Researcher: What is the target, and where does the binder sit?

Modeller: It is a DUF2505 domain-containing protein from Mycobacterium, possibly just one domain. The site is a largely hydrophobic surface of strands bordered by helices and loops. All structures and binding outcomes here are computed, not measured.

Researcher: The target sequence is: MSRSFDVLTESPASVEQIHAAFGREDYWLARIAAGAAETTLDSLDADADGTVIVRTTQRLGRQILPGPVAKFVPGEVKIVQTETWRPDGQRQVRGRVSVSASGGLGSGHAETWLAPTNGSGSQLRAVLQV

The starting design, a helical minibinder of 84 residues, is: MKKKKLSKKERELLIEDILEENKEILEMVKKNEAKNVFEAFNIVFEKIRKRREERYGEDLDAKDIIKELIFGQFIEQMIYIENL

The two are predicted to dock like this:
């Protein structure tokens, strides 16, 4: 049985600036490097219609997990994430994120909406299911 | 032996606890009290374990931990976009 969480954030960057960033490999490599775990960029596919599909694999070893926690998670856990972002109307971009952990340890899903604010920035809404 | 089966009321309370725990983790990252969701989770881990034991009489298992980390990562990624 899944739970839904509604999250809203804003960025001073425009929808167009954020969407353009998603099409660049250097954006994803920087985003990955900001995280704590060993993560690889498996693929990035940016189509002419503005659709971006990106896949990453994150490896969680015992060095990242707390000591007592480590005894409950045997070995390395791989987390595969697939993100899709596509234009969805005028100045609207819709995203979908799917996440799964190896060994049947868990999964998650998100629907996201990127839209302009009243100013020059953007708003990102997400509905997460874990 | 694994977790005991929770009542419907207990499951609803657990969901609220998880929401509050993830809000705390998110705020730690936003305030630079932790570098990322994993570090924040490490800092509050024993607090979360005690709450689960006190309220539900059970400990965290591997699936619970991985779900918390997956959820925290979604939130952390949204924060990254916020700072573009």
């Amino acid at each position: 049985m899944s739970r839904s969480f509604d999250v809203l954030t804003e960025s001073p960057a425009s929808v167009e600036q954020i969407h353009a960033a998603f099409g660049r490999e250097d954006y994803w490599l920087a985003r990955i490097a900001a995280g704590a775990a060993e993560t690889t960029l498996d693929s990035l596919d940016a189509d002419a219609d503005g659709t971006v599909i990106v896949r990453t694999t994150q490896r969680l070893g015992r060095q990242i997990l707390p000591g007592p926690v480590a005894k409950f998670v045997p070995g390395e856990v791989k987390i595969v994430q697939t993100e899709t972002w596509r234009p969805d109307g005028q100045r609207q971009v819709r995203g979908r994120v799917s996440v799964s952990a190896s060994g049947g340890l868990g999964s998650g899903h998100a629907e996201t909406w990127l839209a302009p604010t009243n100013g020059s920035g953007s708003q990102l809404r997400a509905v997460l299911q874990v | 032996m694994k977790k005991k089966k929770l009542s419907k009321k207990e499951r609803e309370l657990l969901i609220e606890d998880i929401l509050e725990e993830n809000k705390e983790i998110l705020e730690m990252v936003k305030k630079n009290e932790a570098k990322n969701v994993f570090e924040a989770f490490n800092i509050v881990f024993e607090k979360i374990r005690k709450r689960r034991e006190e309220r539900y009489g059970e400990d965290l298992d591997a699936k619970d931990i991985i779900k918390e980390l997956i959820f925290g990562q979604f939130i952390e990624q949204m924060i990254y976009i916020e700072n573009l």

Take p.Leu19Tyr/p.Leu60Tyr. Binder Leu19 rests against target Phe5, and binder Leu60 grazes target Phe72. Is this mutant a stronger binder in the predictions?

Modeller: No, it's predicted to be weaker than the start. No reliable pose emerges. The bulkier tyrosines may not fit, but neither can be singled out.

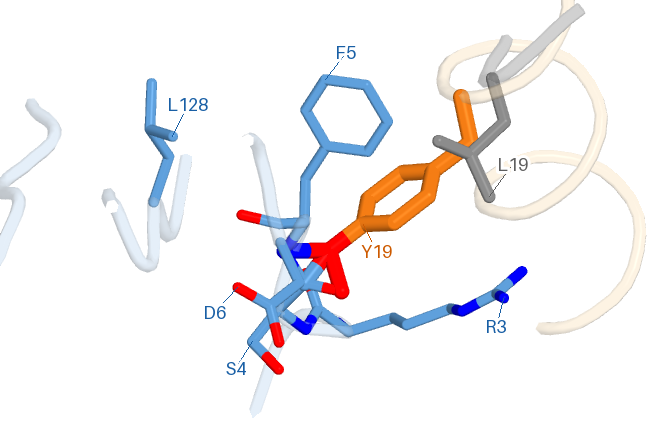
Binder p.Leu19Tyr near target Arg3, Phe5 and Leu128, with the old side chain gray, the new one orange and target residues blue. Only one of the repeated predictions is pictured each time, with dashes for its possible hydrogen bonds; the text counts only contacts that most of the models share.

Researcher: In p.Arg11Ile/p.Ile81Val, Arg11 brushes target Met1, while Ile81 contacts target Ile18, Phe22 and Leu124 and hydrogen-bonds through backbone to Ser11. Is it expected to bind worse?

Modeller: Yes, worse, and its placement is uncertain. Valine, a carbon smaller, may underfill that hydrophobic pocket, though losing the arginine could also matter.

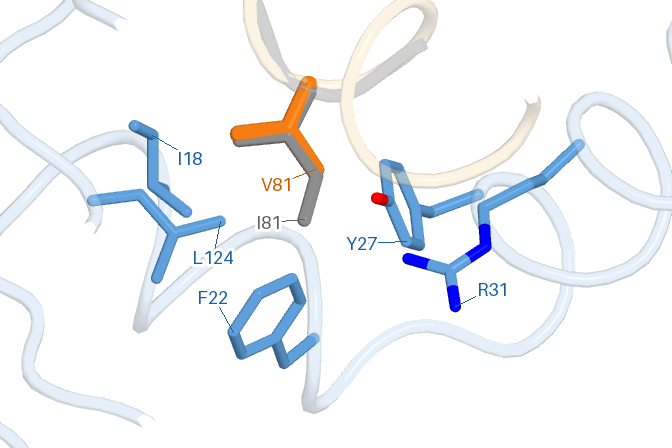
Binder p.Ile81Val near target Ile18, Phe22 and Leu124.

Researcher: Does p.Phe45Met/p.Lys63Leu improve predicted binding? Phe45 lies against target Pro66, Pro68 and Val69, and Lys63 against target Leu105.

Modeller: No, predicted binding is far worse, with no dependable pose. Aromatic rings stack well on prolines, which methionine may not reproduce, but the changes aren't separated.

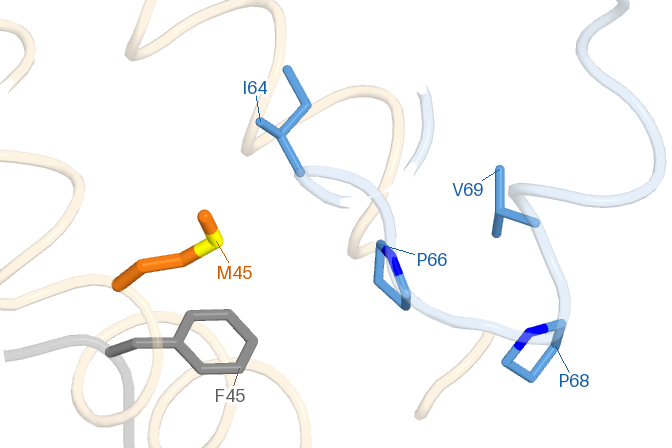
Binder p.Phe45Met near target Pro66, Pro68 and Val69.

Researcher: In p.Ile15Leu/p.Ile79Leu, Ile15 touches target Arg3 and Ile79 has no lasting target contact. Is this a stronger binder, as modelled?

Modeller: Yes, it's predicted to be stronger, and becomes the running best. Leu15 still touches Arg3, Leu79 reaches target Thr9, and binder Glu16 gains a salt bridge to Arg3, though binder Ile70 and Phe74 lose some contacts. Leucine suits helices and may seat these against the target's first strand, but the credit belongs to the pair.

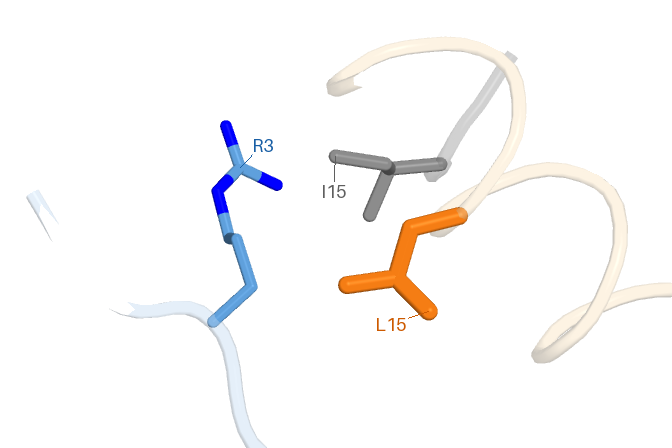
Binder p.Ile15Leu beside target Arg3.

Researcher: Building on that, is p.Asn36Leu/p.Ile70Leu expected to bind worse? Loop residue Asn36 touches target Ala36, and Ile70 touches target Val99.

Modeller: Yes, far worse, and no trustworthy pose is found. The loop may need asparagine's polar group, or Val99 may suit isoleucine's shape.

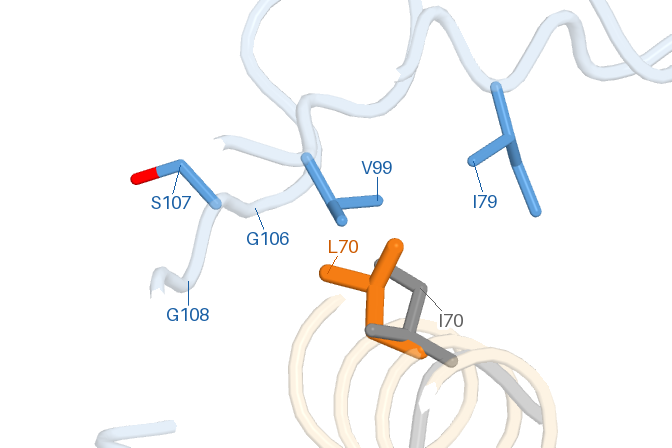
Binder p.Ile70Leu near target Ile79, Val99 and Ser107.

Researcher: Leu84, the binder's final residue, nestles against target Ile18 and Tyr27. Does p.Leu84Asp improve predicted binding?

Modeller: No, predicted binding is far worse. Asp84 loses Ile18 and only skims Tyr27, and the binder's Glu16 salt bridge disappears. A short, charged side chain probably covers this hydrophobic patch poorly.

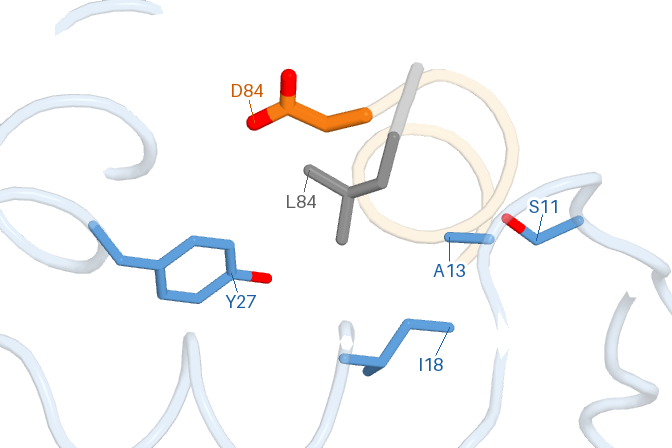
Binder p.Leu84Asp near target Ile18 and Tyr27.

Researcher: Met78, in the binder's third helix, contacts target Leu124. Is p.Met78Ala predicted to be a stronger binder?

Modeller: No, a weaker one. Ala78 makes only glancing contact with target Thr9 and Leu124, and binder Leu79 loses Thr9. Alanine probably leaves empty space that methionine's long side chain fills.

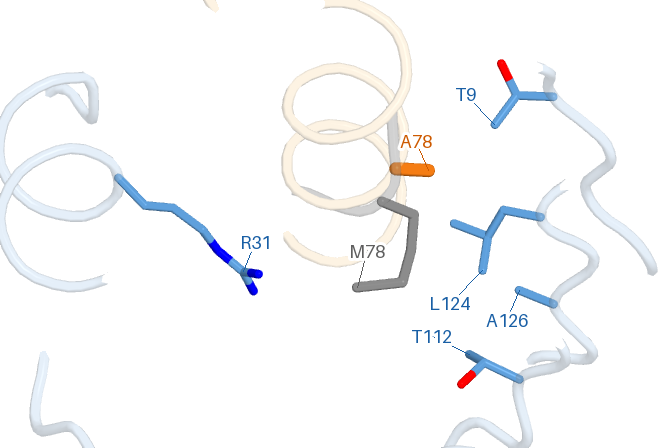
Binder p.Met78Ala near target Thr9, Leu124 and Ala126.

Researcher: Returning to Leu84, against target Ile18 and Tyr27, is p.Leu84His expected to bind worse?

Modeller: Yes, worse, though by less than with aspartate. His84 also loses Ile18 and hardly reaches Tyr27. Both results suggest this patch prefers a nonpolar partner.

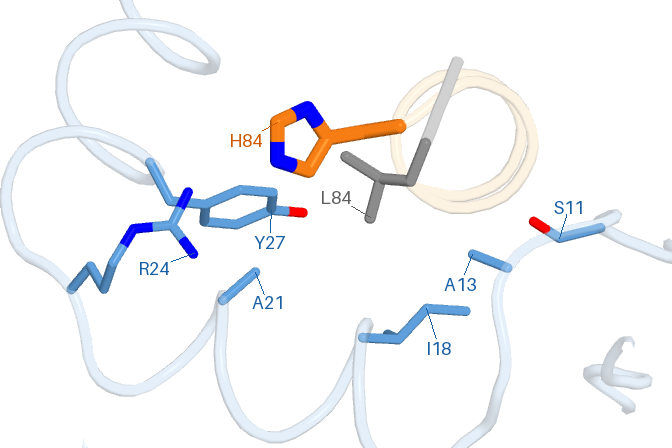
Binder p.Leu84His near target Ile18, Ala21 and Tyr27.

Researcher: In p.Glu16Arg/p.Phe38Leu, Glu16 forms a salt bridge with target Arg3, and Phe38 contacts target Ala36, Ala37, Leu60 and Ile64. Does predicted binding improve?

Modeller: Yes, predicted binding goes up, making this the running best. Arg16 has no persistent target contact. Leu38 forms a backbone-to-backbone hydrogen bond with target Leu60 and touches Gly61, Arg62, Gln63, Val69 and Val77. The smaller side chain may let the backbones approach, although neither change is tested alone.

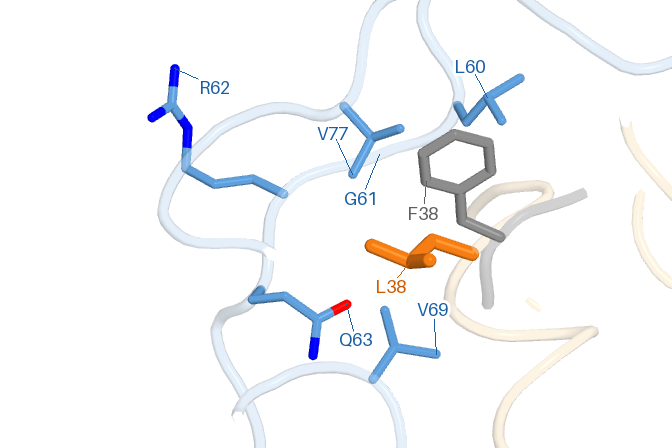
Binder p.Phe38Leu near target Leu60, Gln63 and Val77, with the old binder laid onto the new pose.

Researcher: From there, is p.Lys30Ile/p.Tyr80Glu predicted to be a stronger binder? Lys30 grazes target Ala33, Ala34 and Gly35, while Tyr80 lies against target Tyr27, Ala30, Arg31 and Ala34.

Modeller: No, it's modelled as weaker. Neither new residue holds a target contact, and glutamate doesn't pair with Arg31. Losing the ring's broad contact with that target helix is a plausible cause, though Ile30 may contribute.

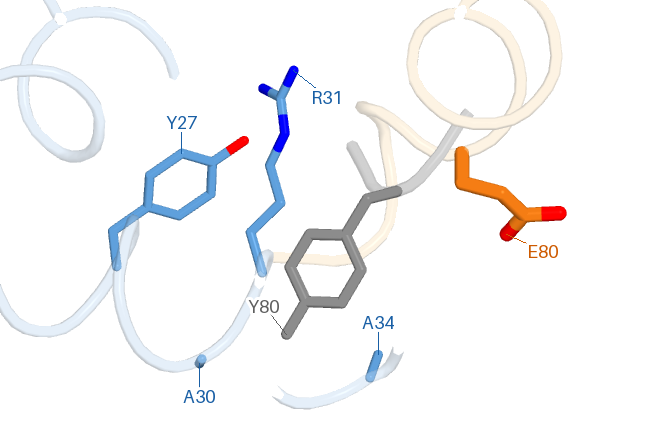
Binder p.Tyr80Glu near target Tyr27, Ala30, Arg31 and Ala34.

Researcher: In p.Lys30Ala/p.Asn36Gln, Lys30 has those same light contacts, and Asn36 now touches target Leu60 and Gly61. Is it expected to bind worse?

Modeller: Yes, far worse, without a credible pose. Glutamine keeps the amide, so asparagine's length may matter just before the binder's second helix. Neither replacement of Asn36 comes alone, however.

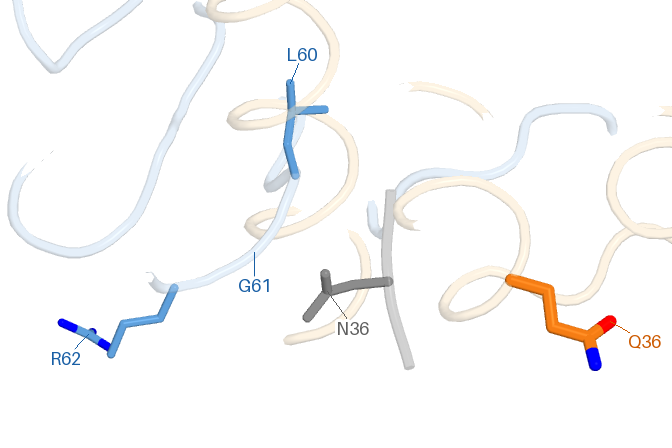
Binder p.Asn36Gln near target Leu60, Gly61 and Arg62, with the mutant laid onto the earlier design's pose.

Researcher: Does p.Leu38Glu/p.Phe45Ile improve predicted binding? Leu38 hydrogen-bonds to target Leu60 and touches Gly61 through Gln63, Val69 and Val77. Phe45 meets target Pro68.

Modeller: No, predicted binding is far worse. The binder shifts, Glu38 trades those contacts for target Ile64, and Ile45 has no stable partner. A charge beside the valines is probably unfavorable, and losing the ring may add to the cost.

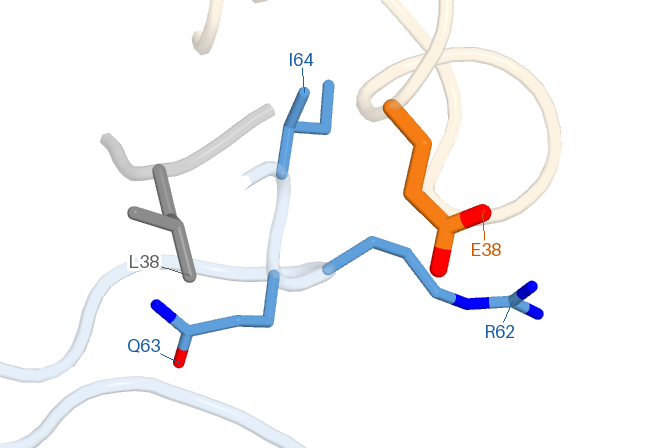
Binder p.Leu38Glu near target Arg62, Gln63 and Ile64, with the old binder laid onto the new pose.

Researcher: Lys67 leans on target Leu105. Is p.Lys67Leu a stronger binder in the predictions?

Modeller: No, it's predicted to bind about as well, so Lys67 stays. Leu67 touches target Gly106 instead. Either side chain can apparently lie along this loop, and the charge seems dispensable.

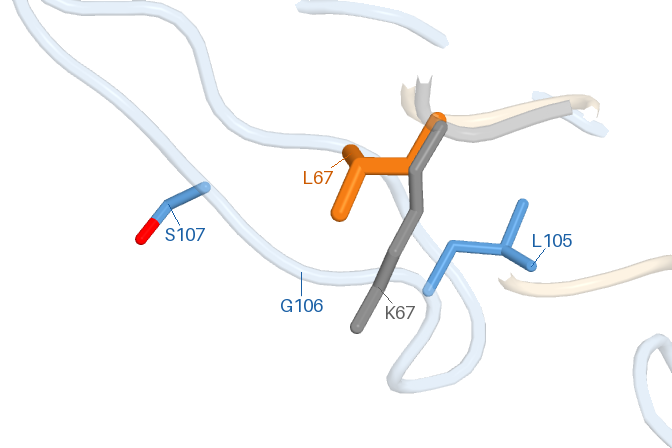
Binder p.Lys67Leu near target Leu105, Gly106 and Ser107.

Researcher: In p.Asp64Phe/p.Phe71Asn, Asp64 has no regular target contact, while Phe71 meets target Val99, Gly108 and Val130. Is it expected to bind worse?

Modeller: Yes, far worse. The pose moves, Phe64 finds no partner, and Asn71 only brushes target Leu128, Gln129 and Val130. A polar amide may suit that hydrophobic surface poorly, but Phe64 could share the blame.

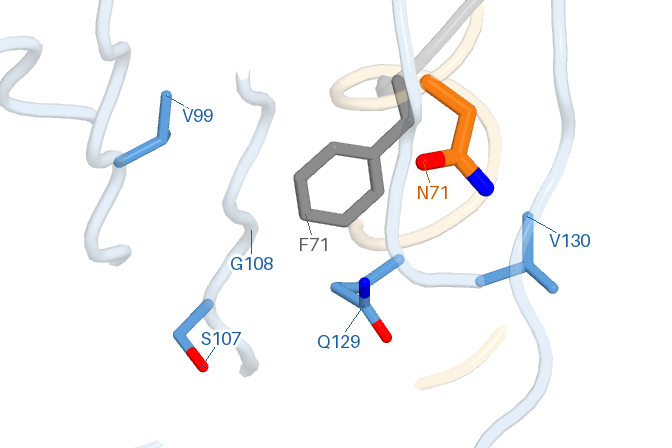
Binder p.Phe71Asn near target Val99, Gly108 and Val130.

Researcher: With Phe71 against target Val99, Gly108 and Val130, does p.Phe71Ala improve predicted binding?

Modeller: Yes, predicted binding goes up, and this becomes the running best. Ala71 contacts target Phe5 and Val130, binder Ile75 also reaches Phe5, and binder Lys4 gains a backbone hydrogen bond to target Arg3. A small nonpolar residue probably lets the helix settle against the first strand, without burying an amide as asparagine might.

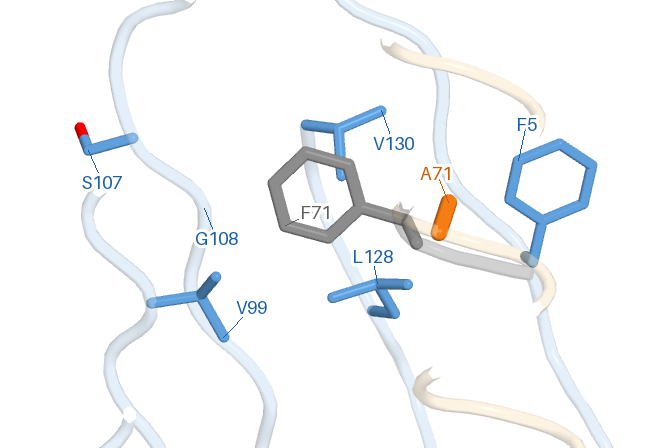
Binder p.Phe71Ala near target Phe5, Val99 and Val130.

Researcher: On that design, is p.Glu68Tyr/p.Met78Leu predicted to be a stronger binder? Glu68 forms a salt bridge with target Arg3, and Met78 contacts target Trp85 and Leu124.

Modeller: No, a far weaker one. The binder repositions, Tyr68 holds no target contact, and Leu78 meets target Val7 and Ala126 instead. Binder Lys4 and Leu14 lose Arg3 too. The missing salt bridge or leucine's shorter reach could be responsible.

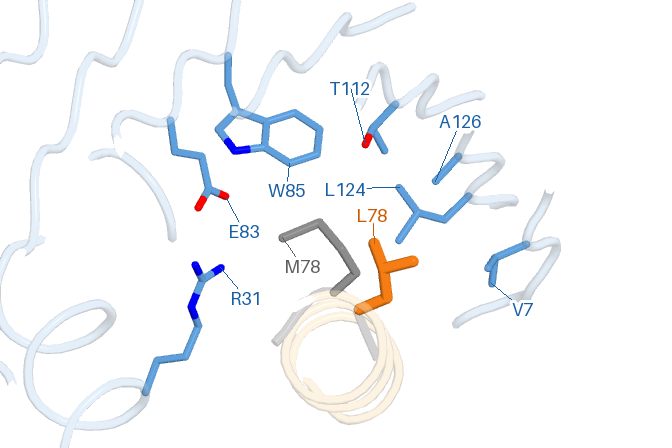
Binder p.Met78Leu near target Val7, Trp85, Leu124 and Ala126.

Researcher: Asp64 still has no consistent target contact. Is p.Asp64Glu expected to bind worse?

Modeller: No, about equally, so Asp64 stays. Glu64 doesn't engage the target either, and keeping the charge at a position without contacts probably alters little.

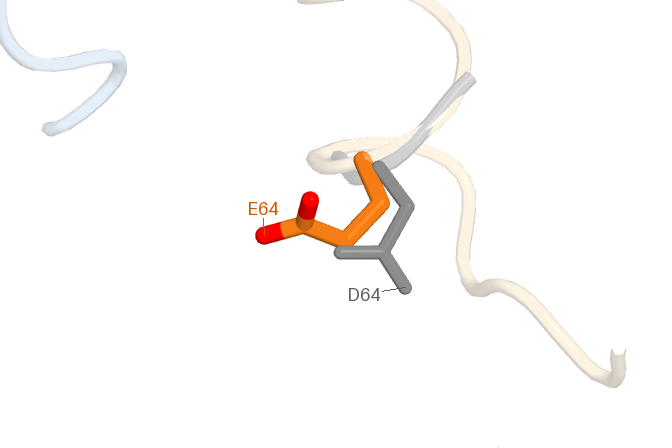
Binder p.Asp64Glu, with no target residue close enough to draw.

Researcher: Does p.Glu68Tyr/p.Tyr80Trp improve predicted binding? Glu68 pairs with target Arg3, and Tyr80 covers target Tyr27, Ala30, Arg31 and Ala34.

Modeller: No, predicted binding is far worse, and the pose is displaced. Tyr68 again lacks a partner, while Trp80 loses Tyr27 but keeps the rest. Both Tyr68 mutants lose the same contacts with target Arg3 and Phe5, which points to that shared change without isolating it.

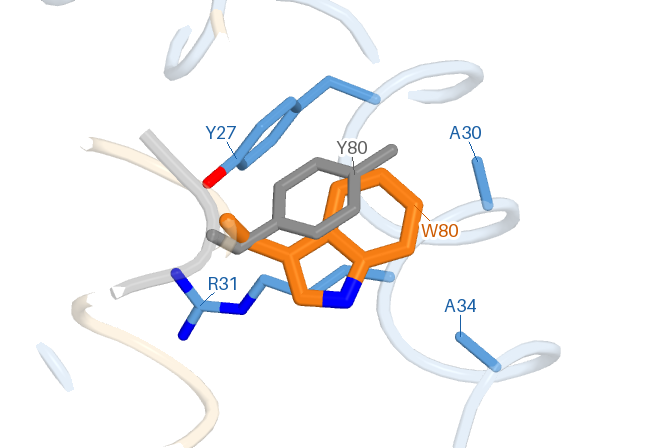
Binder p.Tyr80Trp near target Tyr27, Ala30, Arg31 and Ala34.

Researcher: Which design is best overall?

Modeller: The one carrying p.Ile15Leu/p.Glu16Arg/p.Phe38Leu/p.Phe71Ala/p.Ile79Leu. It is predicted to bind far better than the start, with a confidently modelled interface.

Its sequence is: MKKKKLSKKERELLLRDILEENKEILEMVKKNEAKNVLEAFNIVFEKIRKRREERYGEDLDAKDIIKELIAGQFIEQMLYIENL

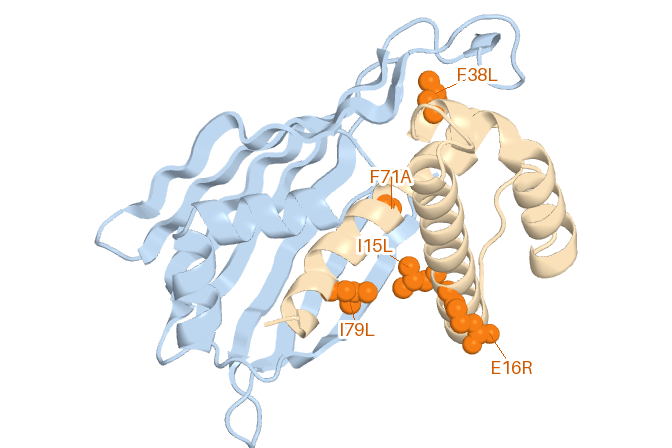
The final complex, with the target pale blue, the binder pale orange and side chains that differ from the start as orange spheres.

Researcher: What does this target want from a binder?

Modeller: The predictions favor a close-fitting, mostly hydrophobic third helix. The clearest evidence is for small, nonpolar Ala71 by target Phe5 and Val130, long Met78 by Trp85 and Leu124, and nonpolar Leu84 by Ile18 and Tyr27.

Paired changes support, less directly, binder Ile70, Tyr80 and Ile81 along that helix, Leu15 and Leu79 by the target's first strand, Asn36 and Leu38 by target Leu60, an aromatic ring at 45, and acidic Glu68 opposite target Arg3. Binder Phe74, Ile75 and the hydrogen-bonding Gln73, Gln77 and Glu82 also line the interface but are untested. Positions 64 and 67 tolerate glutamate and leucine respectively.

The predictions argue against polar or charged residues at 84, and probably at 38 and 71, against shortening Met78, and against tyrosine at 68. They also discourage bulk for its own sake, since alanine outperforms phenylalanine at 71.